# Shaping a minibinder for a Vibrio Sel1 repeat protein

How can a binder cover nonpolar side chains while accommodating the charges among them? This site on a Sel1 repeat family protein from Vibrio poses that problem: its mostly helical surface mixes phenylalanine, leucine and tyrosine with lysine and glutamate.

Target sequence: MNKIFSLILLVGLIGCSQNQLVEDVNVAHSSCYSYSYGENGFEQDFDKAFEWCSIAAGKNEPSSLTLLAELYLAGNGTEKSALKARELYLKAAKQGHVHAQLMVFIVTSSYLYETSSDEDKVESLMYLKAASNSGYQKAIEVHNQFFGQKI

Starting 94-residue minibinder: MDKEILKEIRKAIDNGEDPAKIEAQLQKLLQENPGNIDVIFLFMYFQGLDTEAKLEKLEKKIEKAKKEGNKEEYEKLMKEYREVRDNVIAPLIP

Backbone model:
Amino acid sequence: MNKIFSLILLVGLIGCSQNQLVEDVNVAHSSCYSYSYGENGFEQDFDKAFEWCSIAAGKNEPSSLTLLAELYLAGNGTEKSALKARELYLKAAKQGHVHAQLMVFIVTSSYLYETSSDEDKVESLMYLKAASNSGYQKAIEVHNQFFGQKI
Amino acid sequence: MDKEILKEIRKAIDNGEDPAKIEAQLQKLLQENPGNIDVIFLFMYFQGLDTEAKLEKLEKKIEKAKKEGNKEEYEKLMKEYREVRDNVIAPLIP
Repeated sequence: MNKIFSLILLVGLIGCSQNQLVEDVNVAHSSCYSYSYGENGFEQDFDKAFEWCSIAAGKNEPSSLTLLAELYLAGNGTEKSALKARELYLKAAKQGHVHAQLMVFIVTSSYLYETSSDEDKVESLMYLKAASNSGYQKAIEVHNQFFGQKI
Repeated sequence: MDKEILKEIRKAIDNGEDPAKIEAQLQKLLQENPGNIDVIFLFMYFQGLDTEAKLEKLEKKIEKAKKEGNKEEYEKLMKEYREVRDNVIAPLIP
């Protein structure tokens, strides 16, 4: 019963229509960043940012997952989707990306308030705490708003 | 905690009632119920809507200042816009 595996190998192009352009995740991430912010001699171009961020995020690179999530959240180069943004932030958050950990909380609690399950809410608070415990100043501020009373 | 208070506050938020009064109610609930998930999430929901409303008002003022060529007012309003945007909901757009 190896014909199914042989067929999968035969269509080994399924994940890569531009495989020679994406061999180095560092190049894809650099282009993702540069087009997202208009830096490193690039002009900001959200359509190109979405293409490169998608390539780098497809390689599970956490900063690129986070940038792609921001594109979805704002609708830059793609249709706005808080659900897709949360999914991508969560992938980066599981890898310890502290900004993404904070954004899981913010997206879950604000953008997705009406549709978030109790499980999603608890998960997002755990990531807020993790980001705060990592010393990320913005996460500390948000955490202290709700848990660390000034009094 | 009394879930009816949360429903009343949620209704006030959705009806666009006075944001200062709503915030004071939520702050009191947080002080009385530290770490309560329902209160935290309702507070974040309110902050998201309140921030969006503030940004919409500022956008109109910015457009007016731009049309009038009032560079000083434009820059003042743009600074206020960034502070509101960065303070709660989109603090971390790199």

The binder's third helix lies against target Phe105, Tyr113, Leu125 and Phe146, and its tail reaches target Ile106 and Lys138. Each trial mutates the running best and is compared with it. All structures and outcomes here come from computational predictions of the interface, not from measurements.

## Trial 1: F41R

Binder Phe41, in helix 3, rests against target Phe105, Thr108, Ser109, Tyr113, Lys121 and Leu125. What happens when arginine replaces it?

Result: Predicted binding is far weaker, and the starting design remains the running best. The variant cannot be placed reliably, so its contacts are unknown. A plausible cause is forcing a long, positive side chain into a largely nonpolar pocket beside target Lys121.

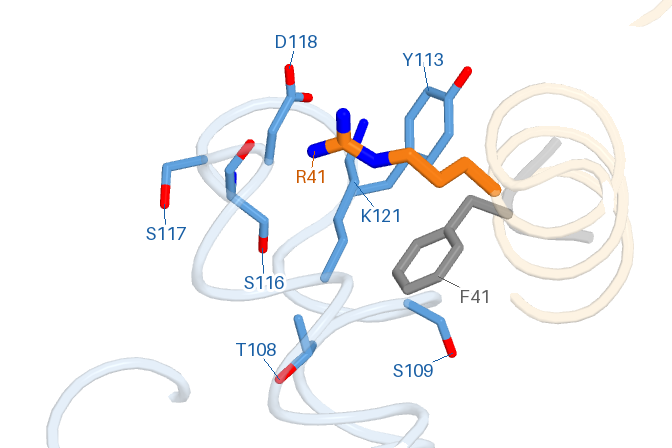
F41R laid onto the earlier pose, with the old side chain gray, the new one orange, and target residues including Tyr113 and Lys121 blue. In every panel, a dashed line is a polar contact in that particular model; only those that persist from model to model count as bonds in the text.

## Trial 2: F43I

Binder Phe43, also in helix 3, touches target Phe146. How does branched isoleucine compare with the ring?

Result: The mutation is predicted to be tolerated, without gain, and is not kept. Ile43 still meets target Phe146. The binder shifts and adds contacts, including a salt bridge from its Arg85 to target Glu70, but these bring no net advantage.

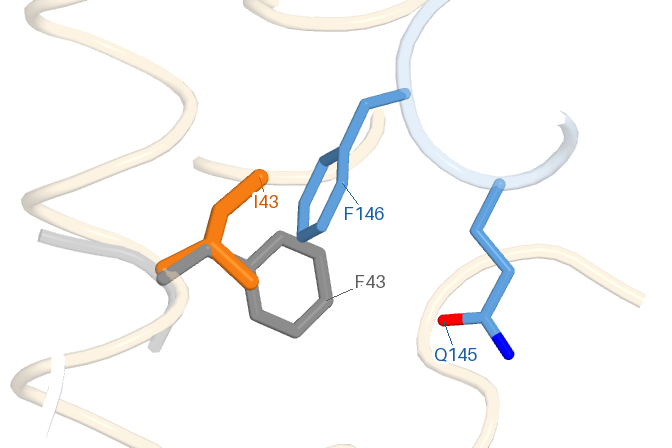
F43I beside target Gln145 and Phe146.

## Trial 3: R10K

In helix 1, binder Arg10 leans on target Tyr113 and forms a salt bridge with target Glu114. Does it matter if lysine supplies the charge?

Result: R10K is favored by the calculation and joins the running best. Lys10 keeps both interactions and also lies against target Glu114 as the pose shifts. The benefit may come from shedding arginine's bulky tip, though the contacts alone do not establish this.

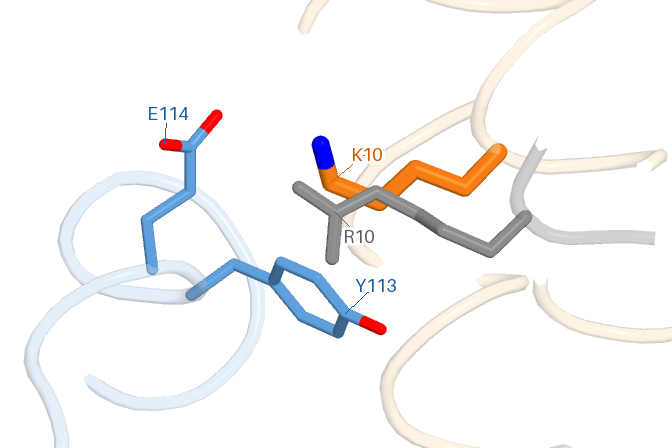
R10K beside target Tyr113 and Glu114.

## Trial 4: L30N and A90P

Binder Leu30, in helix 2, contacts target Phe146, while Ala90 in the binder's tail loop has no consistent partner. What do asparagine and proline do in their places?

Result: The pair is predicted to bind better, and both mutations are carried forward. Asn30 stays against target Phe146 and hydrogen-bonds to the backbone of target Gln145. Pro90 nestles among target His99, Met103, Ile106 and Lys138, and may stiffen the loop.

The pose also shifts: binder Ile40 reaches target Leu125, binder Leu92 reaches target Thr66 and Leu67, and binder Met44 leaves target Ile106. Neither mutation is tested alone, so the credit cannot be divided.

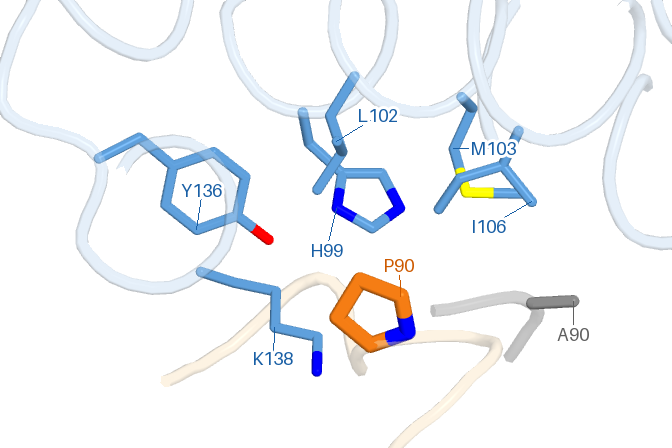
A90P near target His99, Met103, Ile106 and Lys138, with the old binder laid onto the new pose.

## Trial 5: Y45L and N87I

Binder Tyr45, in helix 3, sits against target Tyr113, and the backbone of binder Asn87, in helix 4, hydrogen-bonds to target Lys138. What follows when both become aliphatic?

Result: Predicted binding is about the same, so neither is retained. Leu45 keeps the contact with target Tyr113, while Ile87 only grazes target Lys138. Binder Val88 and Ile89 gain target Tyr111 and Leu73, respectively, and binder Ile93 loses target Tyr33. Gains and losses may cancel.

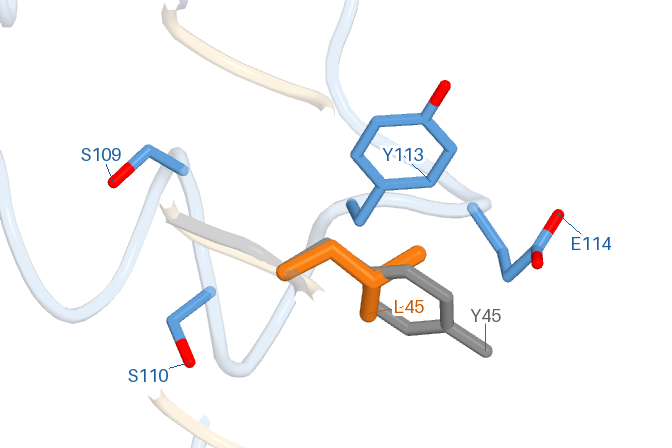
Y45L near target Ser109, Ser110, Tyr113 and Glu114.

## Trial 6: I93P

Near the end of the tail, binder Ile93 contacts target Tyr33. How does proline fare here?

Result: The calculation favors neither version, and Ile93 stays. Pro93 gives up target Tyr33 and merely brushes target His99, suggesting that the original contact contributes little.

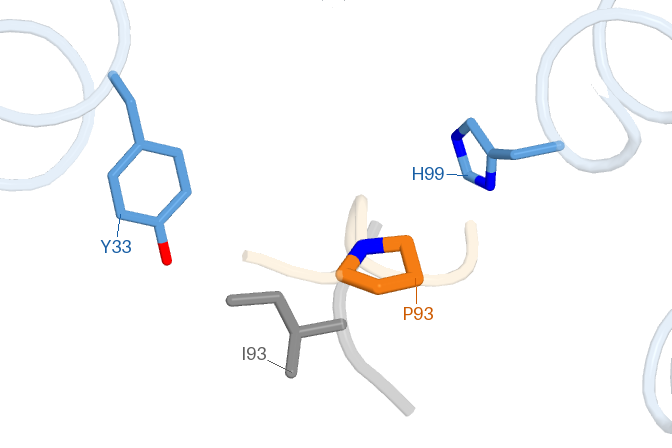
I93P with target Tyr33 and His99.

## Trial 7: V88F

Binder Val88, in helix 4, makes only glancing contact with target Ile106. What is the effect of phenylalanine?

Result: This mutation is computed to be favorable and enters the running best. Phe88 settles against target Ile106 and Ser110, and binder Met44 regains target Ile106. The larger ring probably covers nonpolar surface that valine is too short to shield from water.

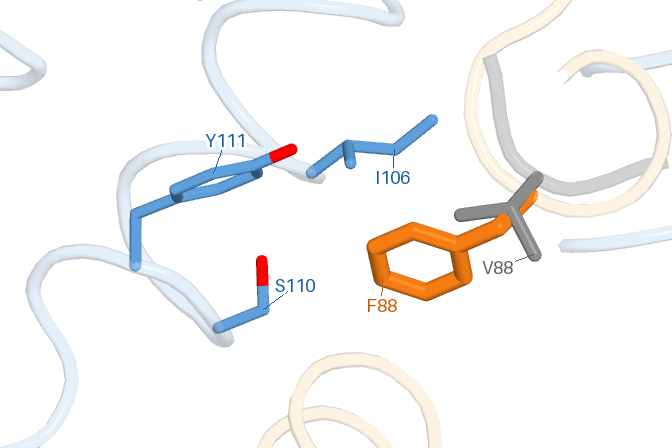
V88F beside target Ile106, Ser110 and Tyr111.

## Trial 8: E52Q

Binder Glu52, in helix 3, scarcely reaches target Tyr111. Does replacing its acid with an amide matter?

Result: E52Q is computed to be neutral and is set aside. Gln52 has no lasting target contact, so this position is probably too peripheral for its charge to count.

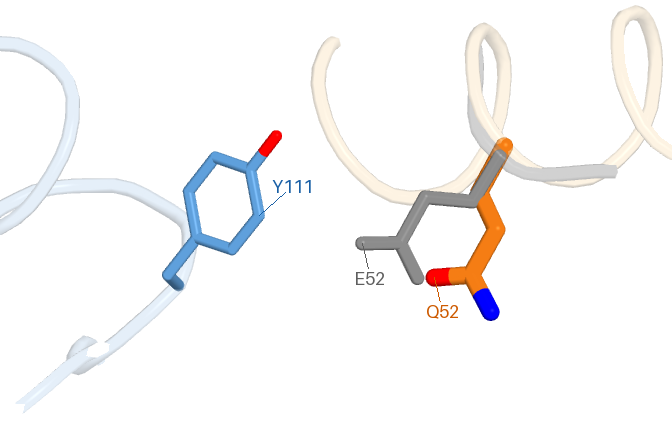
E52Q near target Tyr111.

## Trial 9: K10E

Binder Lys10 touches target Tyr113 and Glu114, forming a salt bridge with the latter. What does reversing its charge do?

Result: Predicted binding hardly changes, and Lys10 remains. Glu10 loses the salt bridge but stays against target Tyr113 and hydrogen-bonds to it, which may compensate. Positive charge therefore seems unnecessary here.

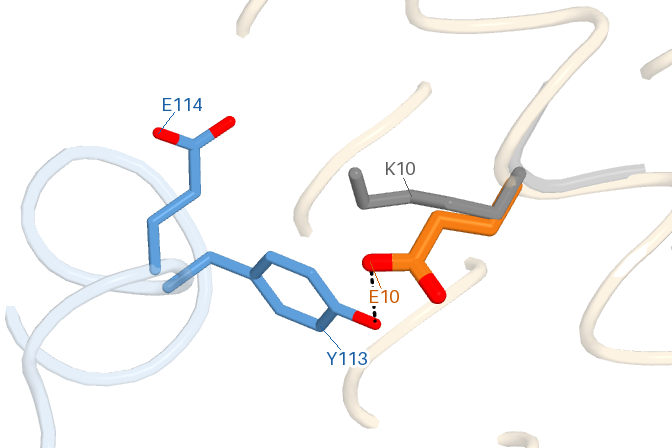
K10E beside target Tyr113 and Glu114.

## Trial 10: F41G

Binder Phe41 still lies among target Phe105, Thr108, Ser109, Tyr113, Lys121 and Leu125. What if glycine takes its place?

Result: Losing the ring is predicted to be tolerated, with no advantage, so Phe41 stays. Gly41 only skims target Ser109 and Tyr113. Binder Ile37 picks up target Val122, and binder Tyr45 trades its hydrogen bond to target Glu114 for simple contact.

These adjustments do not readily explain why so much packing is dispensable. The comparison does suggest that arginine's penalty comes from what it introduces, more than from the missing ring.

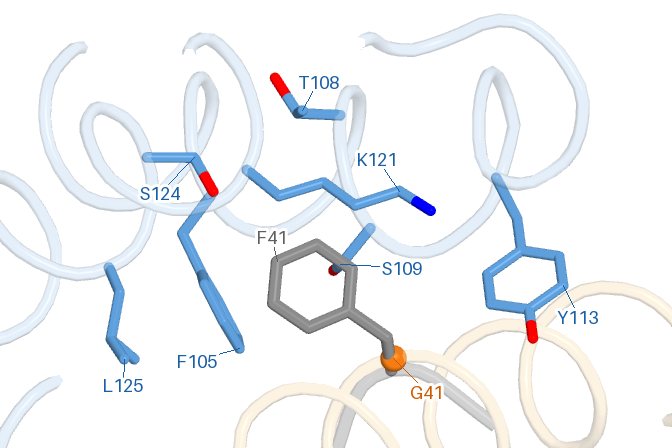
F41G among target Phe105, Ser109, Tyr113, Lys121 and Leu125.

## Trial 11: F43S

Binder Phe43 lies against target Phe146. How does small, polar serine compare?

Result: The variant is predicted to bind about equally well and is not adopted. Ser43 still touches target Phe146. Since isoleucine is also tolerated, this position appears to demand neither a ring nor bulk.

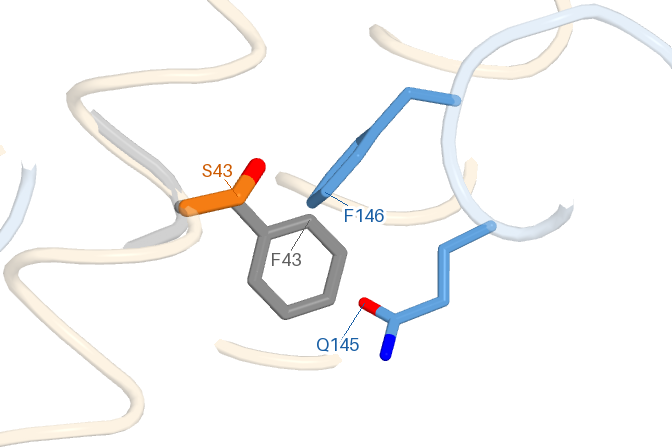
F43S beside target Gln145 and Phe146.

## Trial 12: Y45L

In the running best, binder Tyr45 contacts target Tyr113 and hydrogen-bonds to target Glu114. What does leucine do on its own?

Result: The calculation shows no clear preference, leaving Tyr45 in place. Leu45 preserves the contact with target Tyr113 but cannot form the hydrogen bond, and binder Phe41 loses target Phe105. Neither loss appears costly.

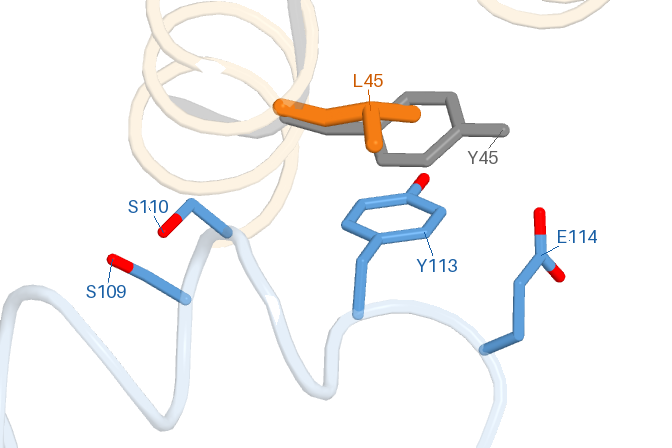
Y45L with target Ser109, Ser110, Tyr113 and Glu114.

## Trial 13: Y45F

Binder Tyr45 engages target Tyr113 and Glu114. What happens if it keeps its ring but loses its hydroxyl?

Result: Y45F is predicted to be tolerated, and the running best is unchanged. Phe45 rests on target Tyr113 without bonding to target Glu114. That hydrogen bond may add little because water can satisfy the same groups.

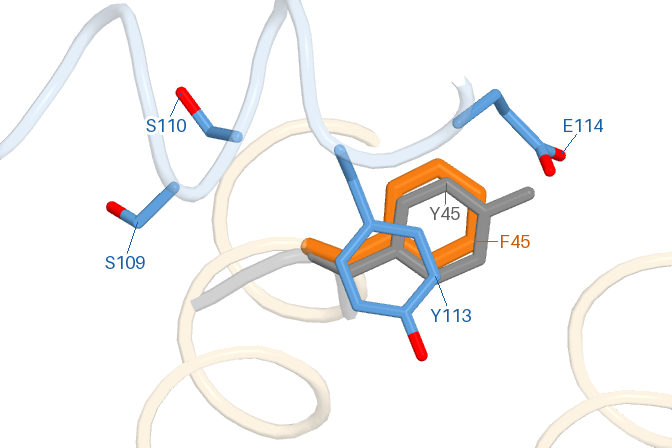
Y45F near target Ser109, Ser110, Tyr113 and Glu114.

## Trial 14: Y45M and Q47L

Binder Tyr45 meets target Tyr113 and Glu114, while Gln47 on the same helix lightly touches target Gln145. How do methionine and leucine perform together?

Result: Predicted binding is neither clearly stronger nor weaker, and the pair is dropped. Met45 maintains contact with target Tyr113, and Leu47 remains at the fringe of target Gln145, probably burying little extra surface.

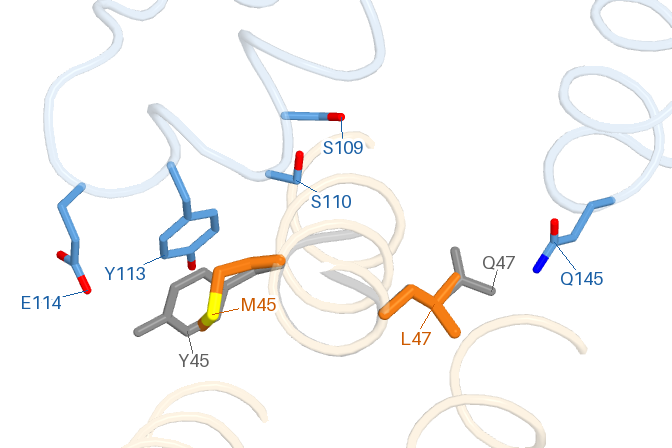
Y45M and Q47L with target Tyr113, Glu114 and Gln145.

## Trial 15: L92Y

In the tail loop, binder Leu92 contacts target Thr66, Leu67 and His99. What comes of substituting tyrosine?

Result: The mutation is computed to be roughly neutral, so Leu92 stays. Tyr92 keeps those partners and adds packing and hydrogen bonds with target Ser63 and His97. The cost of stripping water from these polar groups may offset the new bonds.

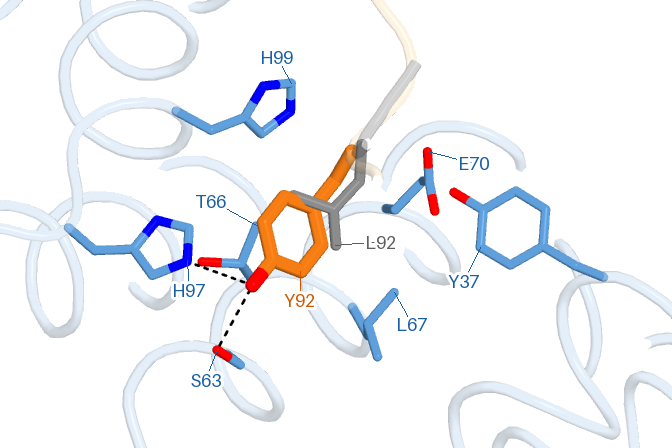
L92Y among target Ser63, Thr66, Leu67, His97 and His99.

## What this target wants from a binder

The overall best design carries R10K, L30N, A90P and V88F, and is predicted to bind far better than the start.

Final sequence: MDKEILKEIKKAIDNGEDPAKIEAQLQKLNQENPGNIDVIFLFMYFQGLDTEAKLEKLEKKIEKAKKEGNKEEYEKLMKEYREVRDNFIPPLIP

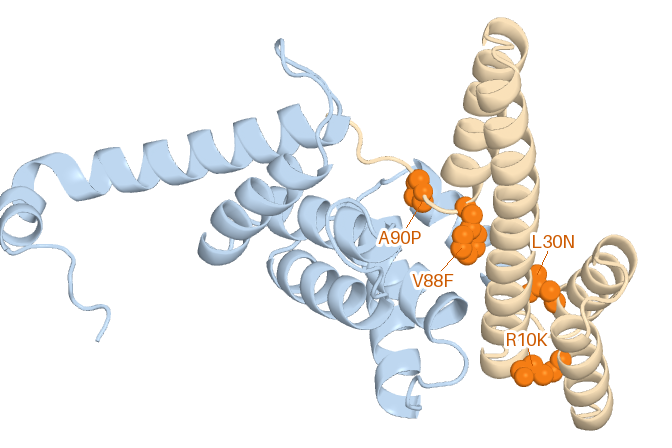
The final complex, with the target pale blue, the binder pale orange and the side chains that differ from the start as orange spheres.

The modelled interface centers on a nonpolar face of helix 3, where binder Ile37, Ile40, Phe41 and Met44 together cover target Phe105, Leu125 and Phe146. Of these binder positions, only 41 is varied.

Around that core, the predictions favor a large nonpolar side chain at binder position 88, against target Ile106. They also favor binder Asn30 and Pro90 as a pair, one bonding to the target backbone and the other fitting beside target Met103 and Ile106. At binder position 10 they prefer lysine to arginine, although glutamate does about as well as lysine.

Binder position 43 accepts smaller residues, position 45 accepts several sizable nonpolar ones, and extra hydrogen bonds at position 92 bring no computed gain. The clearest thing to avoid is arginine at binder position 41, where the predictions tolerate glycine far better than a bulky positive charge.